A binder for the UPF0342 protein BK133_09445 faces a largely helical surface on which hydrophobic side chains lie among charged and polar ones. The chemical problem is to cover the greasy patches without stripping water from polar groups that then find no partner. A series of nanobody mutants illustrated this problem, each compared with the baseline, meaning the best design up to that point. All structures and binding outcomes here came from computation, not from experiment.

Target sequence: MNIHDKAYELAKALKESEEANLLKLAKEAAQADAEAKSMLDDFRERQAFLQQKMMAGEEPSAEDMEKMNKLYETISANPLIGKLLDAERRFAVVFEDVNRIISDVLKSIVD

Starting nanobody: EVQLVESGGGLVQPGGSLRLSCAASGFTFSEFYMSWVRQAPGKGLEWIGRISTGGRPAYNPSLKSLVTISRDNSKNTLYLQMNSLRAEDTATYYCAKGLPFLEDGGFTYGIAYWGQGTTVTVSS

Computed backbone of the complex, before any changes:
């Protein structure tokens, strides 16, 4: 049996899954809407900026955390962003389950 | 409204154990990755670990032997078990709601919502 053939079959199954299709559609819809795209881009930039501050040893304030919490609530209320976040969450579960199955092979070799 | 309420902090002696809880409401807890993070006085934020919706944890390698993350989806509660505590484990511990984003190389996991924290002090 060719391992590469099985790997391509797995990739096809992931690509054709309901979770991947919903994610693709939700991503396209959010990207096509200027307001949703701008809000999502801003959220991700602010999230990345806070993460960089923390890695540089700066302490987040309660105020910083509250601002991020409020921003998350704001973007989640946008219907296009909400659908995208849900679709990403659902596909992430599928993807991590596949990764777990593969990783268990490595564990069985070392054990 | 999302709410994350940590509890179980307090004073503990070196070598001791402590179990923290995080009560979640305002969202479907069972459908979200959850994280524990901590911040020692005067230090930056340190990620402790993440737990999948099905209960599979992933840990900061430097803390893996000291902590166990678990969840009870029927009670909407996240847990952090800490053992063999040392003075350097003194920190405020935060529960956080996770948010995956699909990027070019796979998923990145950001923090969507932060709890208020519970303080653990390890001292004689």
């Amino acid at each position: 049996m060719n391992i590469h053939d099985k790997a391509y079959e797995l990739a096809k199954a992931l690509k054709e899954s309901e979770e991947a299709n919903l994610l693709k559609l939700a991503k396209e819809a959010a990207q096509a809407d200027a307001e949703a795209k701008s809000m999502l881009d801003d959220f991700r930039e602010r999230q990345a900026f806070l993460q960089q501050k923390m890695m540089a040893g700066e302490e987040p304030s309660a105020e910083d955390m509250e601002k991020m919490n409020k921003l998350y609530e704001t973007i989640s209320a946008n219907p296009l962003i909400g659908k995208l976040l849900d679709a990403e969450r659902r596909f992430a579960v599928v993807f991590e389950d596949v990764n777990r199955i593969i990783s268990d092979v490595l564990k069985s070799i070392v054990d | 409204e999302v709410q994350l309420v940590e509890s179980g902090g307090g004073l503990v002696q070196p070598g001791g154990s402590l179990r923290l809880s995080c009560a979640a409401s305002g969202f479907t807890f069972s459908e979200f990755y959850m994280s524990w993070v901590r911040q020692a006085p005067g230090k930056g934020l340190e990620w402790i670990g993440r737990i999948s919706t099905g209960g599979r944890p992933a840990y900061n390698p430097s803390l893996k032997s000291l902590v166990t993350i678990s969840r009870d989806n029927s009670k909407n509660t996240l847990y952090l078990q800490m053992n063999s505590l040392r003075a350097e484990d003194t920190a405020t511990y935060y529960c956080a709601k996770g948010l995956p984003f699909l990027e070019d190389g796979g998923f990145t996991y950001g923090i969507a919502y932060w709890g208020q924290g519970t303080t653990v002090t390890v001292s004689s």

Residues are numbered sequentially along each chain, not by an antibody scheme, and every replacement was made in the nanobody.

The first mutant combined F32W in CDR1 with Y109F in CDR3. Phe32 had rested against the target's Arg89, and Tyr109 had hydrogen-bonded to the target's Glu96. The modelled interaction became much weaker, and the nanobody could not be placed reliably. Phenylalanine lacks the hydroxyl for that bond and tryptophan needs extra room, so either replacement could have been responsible.

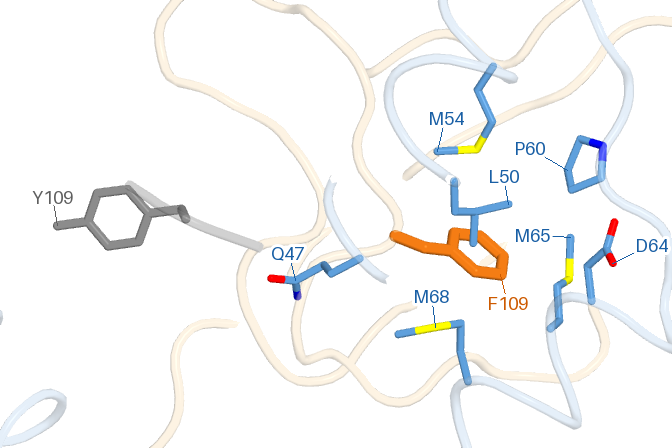
Y109F is overlaid on the baseline pose, with the old side chain gray, the new one orange, and target residues including Gln47, Leu50 and Met54 blue. Throughout, dashed lines are the polar contacts of just the one model drawn; the text goes by what most predictions agree on, which may be fewer bonds.

In CDR2, R50I was paired with T53R. Arg50 had no consistent partner in the starting complex, while Thr53 grazed the target's Val93. This mutant was far inferior by the score. Its binding geometry was uncertain, and the sparse original contacts did not explain the loss.

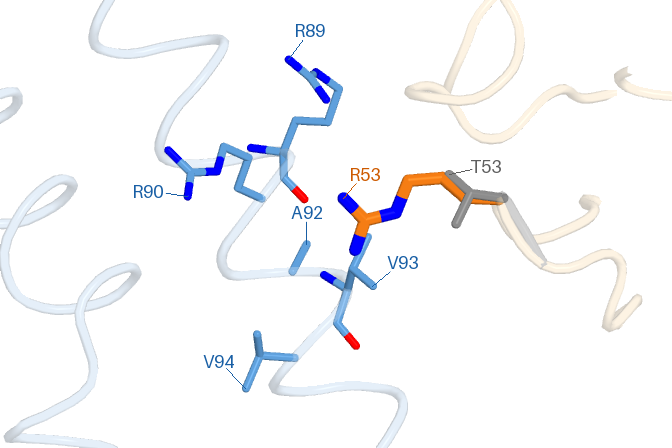
T53R is superimposed on the baseline pose near the target's Arg89, Arg90 and Val93.

F32L alone exchanged the ring lying against the target's Arg89 for a branched aliphatic group. The replacement was computed to be highly unfavorable, and no dependable pose emerged. A flat ring can stack against arginine in a way that leucine cannot, which may have mattered in the starting design, although this did not establish a general need for a ring.

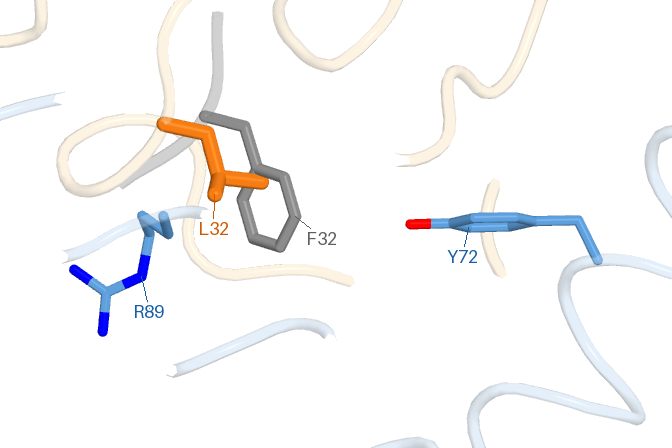
F32L appears with the target's Tyr72 and Arg89.

G110I added a side chain in CDR3, where glycine had only brushed the target's Gln47. The modelled interaction grew stronger, and this mutant became the baseline. Ile110 packed against the target's Phe43 and Gln47. Elsewhere in the loop, Phe101 gained contact with the target's Leu40 and Glu88, and Leu102 with its Phe91. Isoleucine probably covered hydrophobic surface that glycine had left open, and it may also have steadied the loop, since it allows the backbone much less freedom.

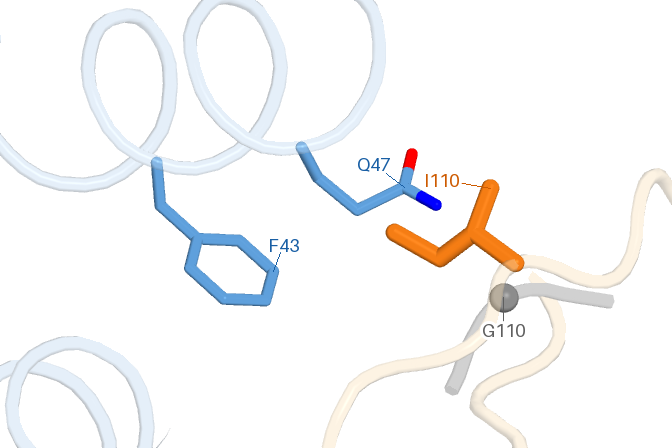
G110I is shown beside Phe43 and Gln47 of the target.

With Ile110 in place, F32I was combined with I111L. Phe32 still leaned on the target's Arg89, and Ile111 in CDR3 made marginal contact with its Gln47. The score was essentially unchanged, so the baseline was kept. Both new side chains reproduced the old contacts, and the nanobody's Tyr33 picked up a hydrogen bond to the target's Glu96. A ring at position 32 was thus dispensable in this background, though the contacts did not reveal why leucine had fared so differently earlier.

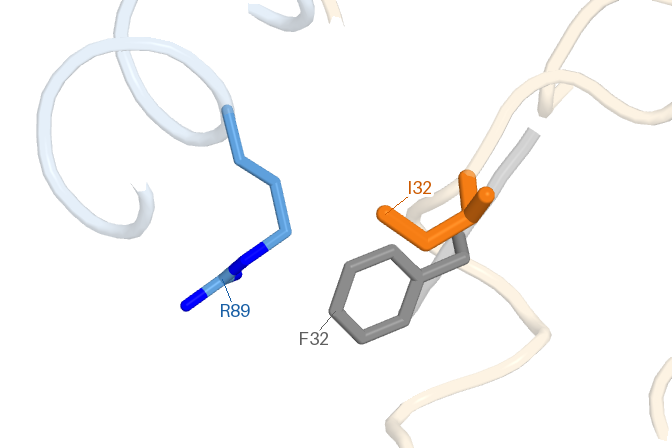
F32I is drawn with the target's Arg89.

F101E and I110S made two CDR3 positions polar. Phe101 had lain against the target's Leu40, Arg44, Leu85 and Glu88, and Ile110 against its Phe43 and Gln47. The pair was inferior by the score. Glu101 formed a salt bridge with Arg44 but gave up the ring's other partners, and Ser110 scarcely reached Gln47. The nanobody's Glu103 lost its own bridge to Arg44, while Leu102 lost contact with the target's Lys27 and Phe91. One ion pair had apparently just displaced another while hydrophobic packing was sacrificed.

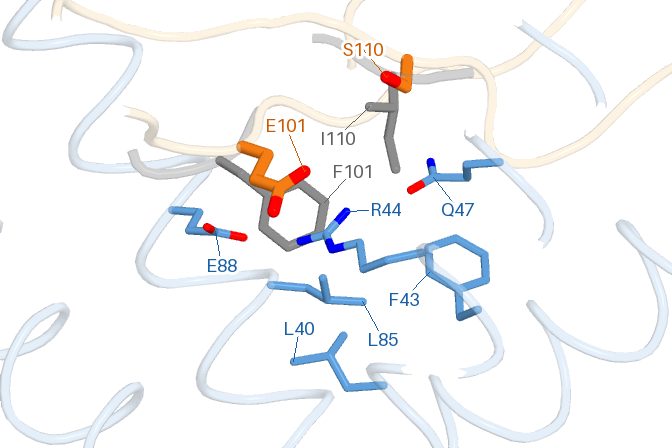
F101E and I110S are shown among the target's Leu40, Phe43, Arg44, Gln47, Leu85 and Glu88.

The next mutant carried E31D in CDR1 and L99E in CDR3. Glu31 had held the target's Arg89 through a salt bridge and a backbone hydrogen bond, and Leu99 had nestled against the target's Phe43, Tyr72 and Leu85. The combination was superior by the score, and both replacements joined G110I in the baseline. Asp31 only skimmed Arg89, but Glu99 now made the salt bridge, hydrogen-bonded to Tyr72, and still packed against Tyr72 and Leu85. Hydrogen bonds also appeared from Tyr33 to the target's Glu96 and from the Ile111 backbone to the target's Gln47.

Glutamate plausibly suited this mixed pocket because its methylene groups can pack while its carboxylate reaches polar partners. Neither replacement was tested alone, however, so the gain belonged to the pair.

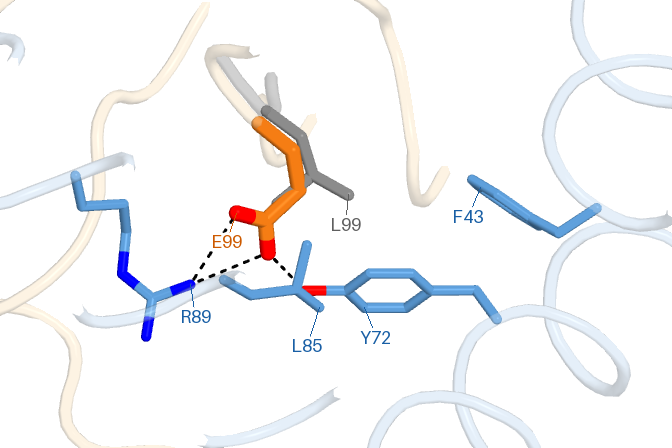
L99E is seen with the target's Phe43, Tyr72, Leu85 and Arg89.

Y33T shortened a CDR1 residue that had touched the target's Ala92 and Glu96 and hydrogen-bonded to the latter. The modelled interaction stayed about as strong, and the baseline was retained. Thr33 had no lasting contact with the target. The tyrosine therefore seemed to contribute little net benefit, perhaps because a hydrogen bond near solvent merely replaces one to water.

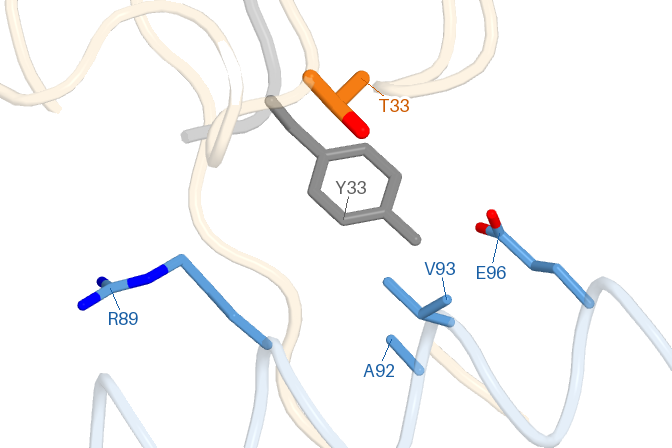
Y33T is pictured with the target's Arg89, Ala92, Val93 and Glu96.

D31E was then tried together with L102I. Asp31 had been in glancing contact with the target's Arg89. Leu102 had packed against the target's Leu23 and Phe91, with backbone hydrogen bonds to its Lys27 and Glu88. The change was computed to be unfavorable. Glu31 now sat near the target's Asp86, a like charge, while Ile102 kept only Leu23, and neighboring Phe101 lost the target's Leu40. Charge repulsion could have contributed, as could isoleucine's branching close to a hydrogen-bonded backbone.

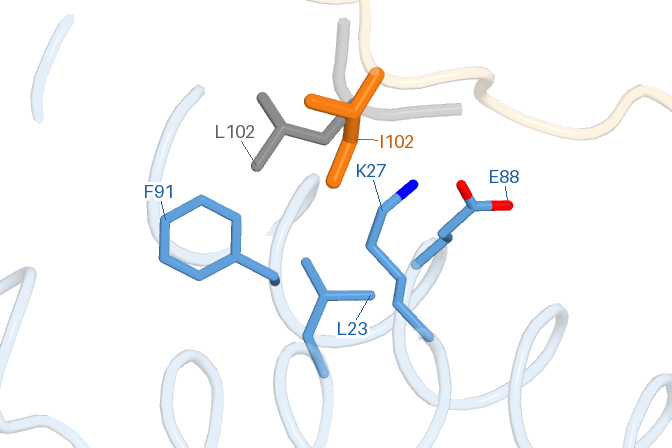
L102I is displayed with the target's Leu23, Lys27, Glu88 and Phe91.

R56Y in CDR2 and K97S in CDR3 each removed a positive charge. Arg56 had pressed against the similarly charged Arg100 of the target, and Lys97 had both packed against and hydrogen-bonded to the target's Tyr72. Together they weakened the modelled interaction. Tyr56 kept the Arg100 contact without the repulsion, but Ser97 found no stable partner, and the nanobody's Tyr113 came away from the target's Glu73. Losing the lysine's hold probably outweighed any electrostatic relief, even though the nanobody's Phe32 now reached Tyr72.

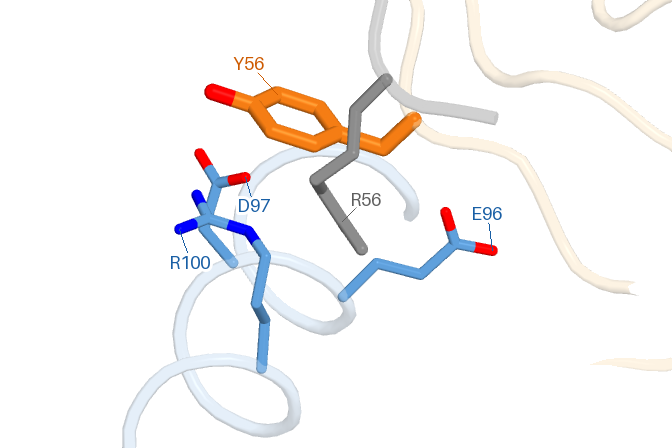
R56Y is shown near Glu96, Asp97 and Arg100 of the target.

F107V reduced a CDR3 side chain that had spanned Phe91, Ala92 and Phe95 on a target helix. By the score, this single replacement was far inferior. Val107 retained Ala92 and Phe95 but missed Phe91, and the nanobody's Tyr33, Glu99 and Phe101 also lost contacts. Hydrophobicity alone was evidently insufficient, and the reach of the ring likely helped seat the surrounding loop.

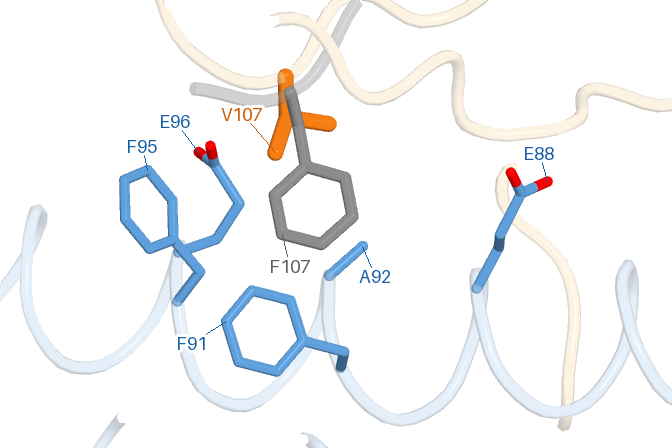
F107V appears with target residues including Phe91, Ala92 and Phe95.

I110S was examined by itself, replacing the isoleucine that covered the target's Phe43 and Gln47. The modelled interaction became weaker. Serine made only a faint contact with Gln47, Phe101 slipped off the target's Leu40 and Leu85, and Glu103 lost its salt bridge to the target's Arg44. As with glycine, a small residue here went with poorer packing at position 101, suggesting that the two parts of CDR3 supported each other.

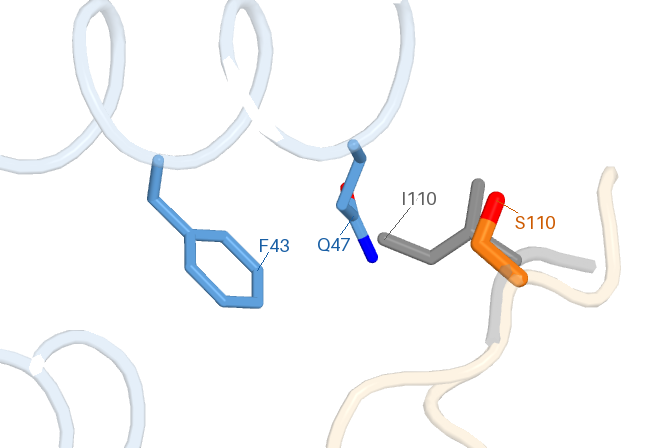
I110S is drawn beside the target's Phe43 and Gln47.

F101G removed the side chain that lay among the target's Leu40, Arg44, Leu85 and Glu88. This was computed to be strongly unfavorable. Gly101 made no persistent contact, and adjacent Leu102 lost both its backbone bonds to the target's Lys27 and Glu88 and its packing against Phe91. The ring probably served as an anchor that also positioned its neighbor, and glycine's flexibility may have compounded the loss.

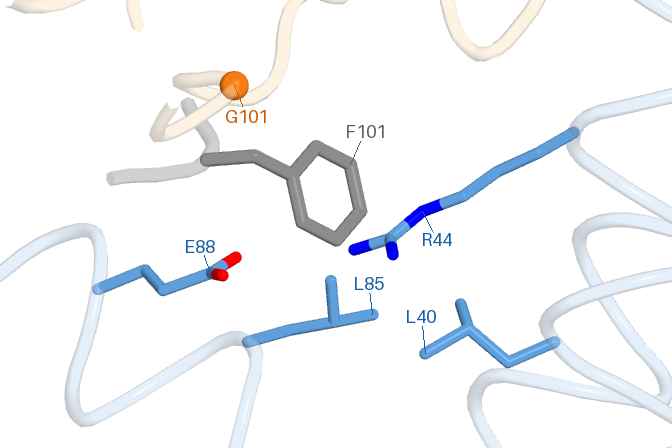
F101G is viewed with the target's Leu40, Arg44, Leu85 and Glu88.

Y33F and Y113S altered two tyrosines. Tyr33 had contacted the target's Ala92 and Glu96, while Tyr113 in CDR3 had stretched across its Asn69, Tyr72 and Glu73. The mutant scored as inferior to the baseline. Phe33 packed against Ala92, Val93 and Glu96 without the hydrogen bond, and Ser113 hardly met Asn69 and Tyr72. Hydrogen bonds from Lys97 and the Ile111 backbone to the target also disappeared. Because position 33 had tolerated threonine, the missing ring at 113 was the likelier cause.

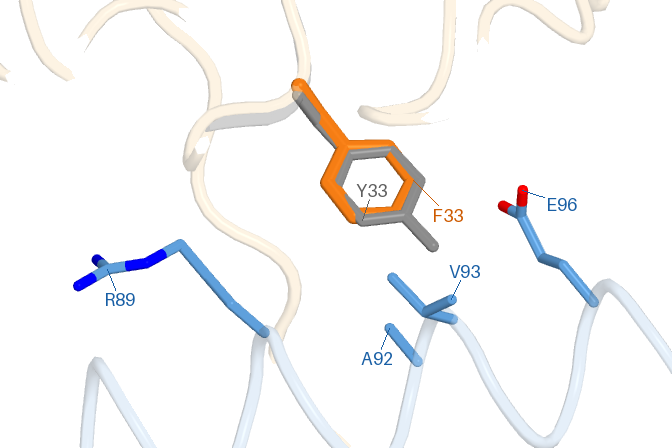
Y33F is shown with the target's Arg89, Ala92, Val93 and Glu96.

L102D came paired with A112I, both in CDR3. Leu102 had engaged the target's Leu23 and Phe91 by packing and its Lys27 and Glu88 through backbone bonds, and Ala112 had sat against the target's Tyr72. The modelled interaction weakened sharply. Asp102 traded the leucine's contacts for a salt bridge to Lys27. Ile112 reached the target's Phe43 as well as Tyr72, but the nanobody's Lys97 and Glu99 stopped packing against that tyrosine. A carboxylate was probably a poor cover for the hydrophobic patch, and added bulk at 112 may have crowded its neighbors.

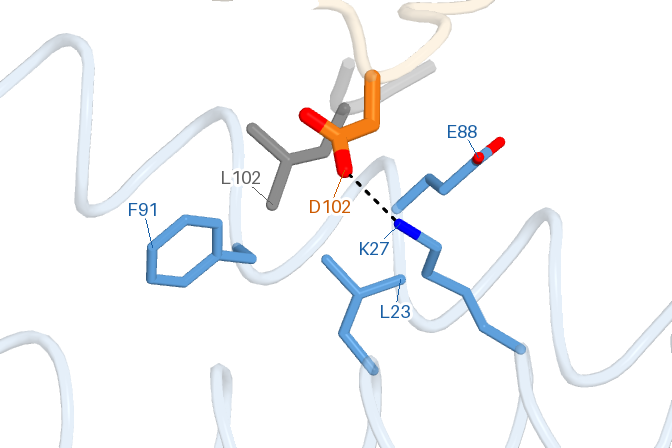
L102D is pictured among the target's Leu23, Lys27, Glu88 and Phe91.

Y113H put a smaller, more polar ring where tyrosine had covered the target's Asn69, Tyr72 and Glu73. The computed effect was unfavorable. His113 kept Asn69 and Tyr72 and added a hydrogen bond to Asn69, but no longer reached Glu73. In agreement with the serine mutant, broad coverage seemed to matter more here than an extra polar bond.

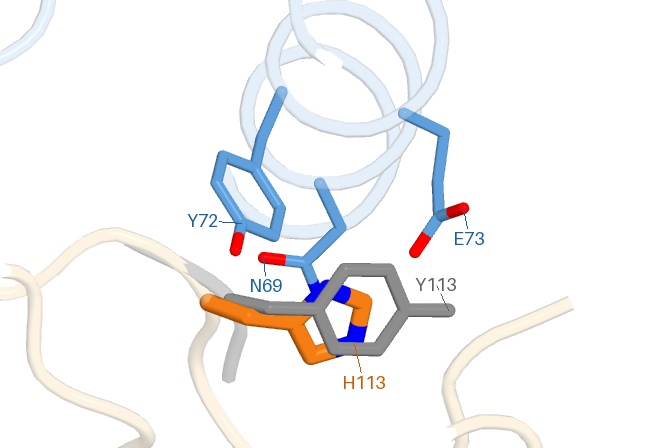
Y113H is seen alongside the target's Asn69, Tyr72 and Glu73.

R50Y was combined with F101V. In this baseline Arg50 formed a salt bridge with the target's Glu96, and Phe101 occupied the patch made by its Leu40, Arg44, Leu85 and Glu88. A weaker modelled interaction resulted. Tyr50 had no regular partner, Val101 touched only Arg44, and the nanobody's Glu103 lost its bridge to that arginine. The outcome matched those of the other mutants lacking the ring at 101, although removing the charge at 50 may have shared the blame.

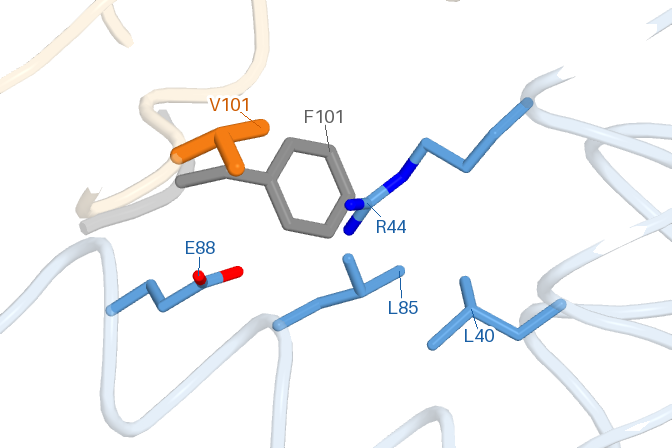
F101V is displayed with the target's Leu40, Arg44, Leu85 and Glu88.

The best design of the series carried E31D, L99E and G110I, and it was far superior to the starting nanobody by the score, with a confidently predicted interface.

Final nanobody: EVQLVESGGGLVQPGGSLRLSCAASGFTFSDFYMSWVRQAPGKGLEWIGRISTGGRPAYNPSLKSLVTISRDNSKNTLYLQMNSLRAEDTATYYCAKGEPFLEDGGFTYIIAYWGQGTTVTVSS

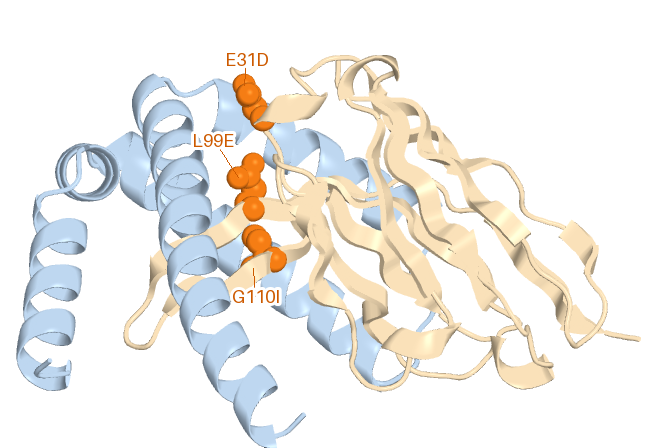
The whole final complex shows the target in pale blue and the nanobody in pale orange, with the side chains from E31D, L99E and G110I as orange spheres.

The predictions favored an interface carried mainly by CDR3, with large hydrophobic side chains fitted to the target's helices. Single replacements gave the clearest support to Phe101 against the target's Leu40, Arg44, Leu85 and Glu88, Phe107 against its Phe91, Ala92 and Phe95, Ile110 against its Phe43 and Gln47, and Tyr113 across its Asn69, Tyr72 and Glu73. Paired replacements pointed less directly to leucine at 102, a small residue at 112, lysine at 97 beside the target's Tyr72, and glutamate at 99 bridging to the target's Arg89, accompanied by aspartate at 31. Position 33 was tolerant, whereas position 32 gave mixed results.

The predictions disfavored shrinking the hydrophobic anchors or exchanging them for polar groups, even when a new salt bridge or hydrogen bond appeared. A new charge fared best where, as at position 99, it found a partner while preserving much of the existing packing.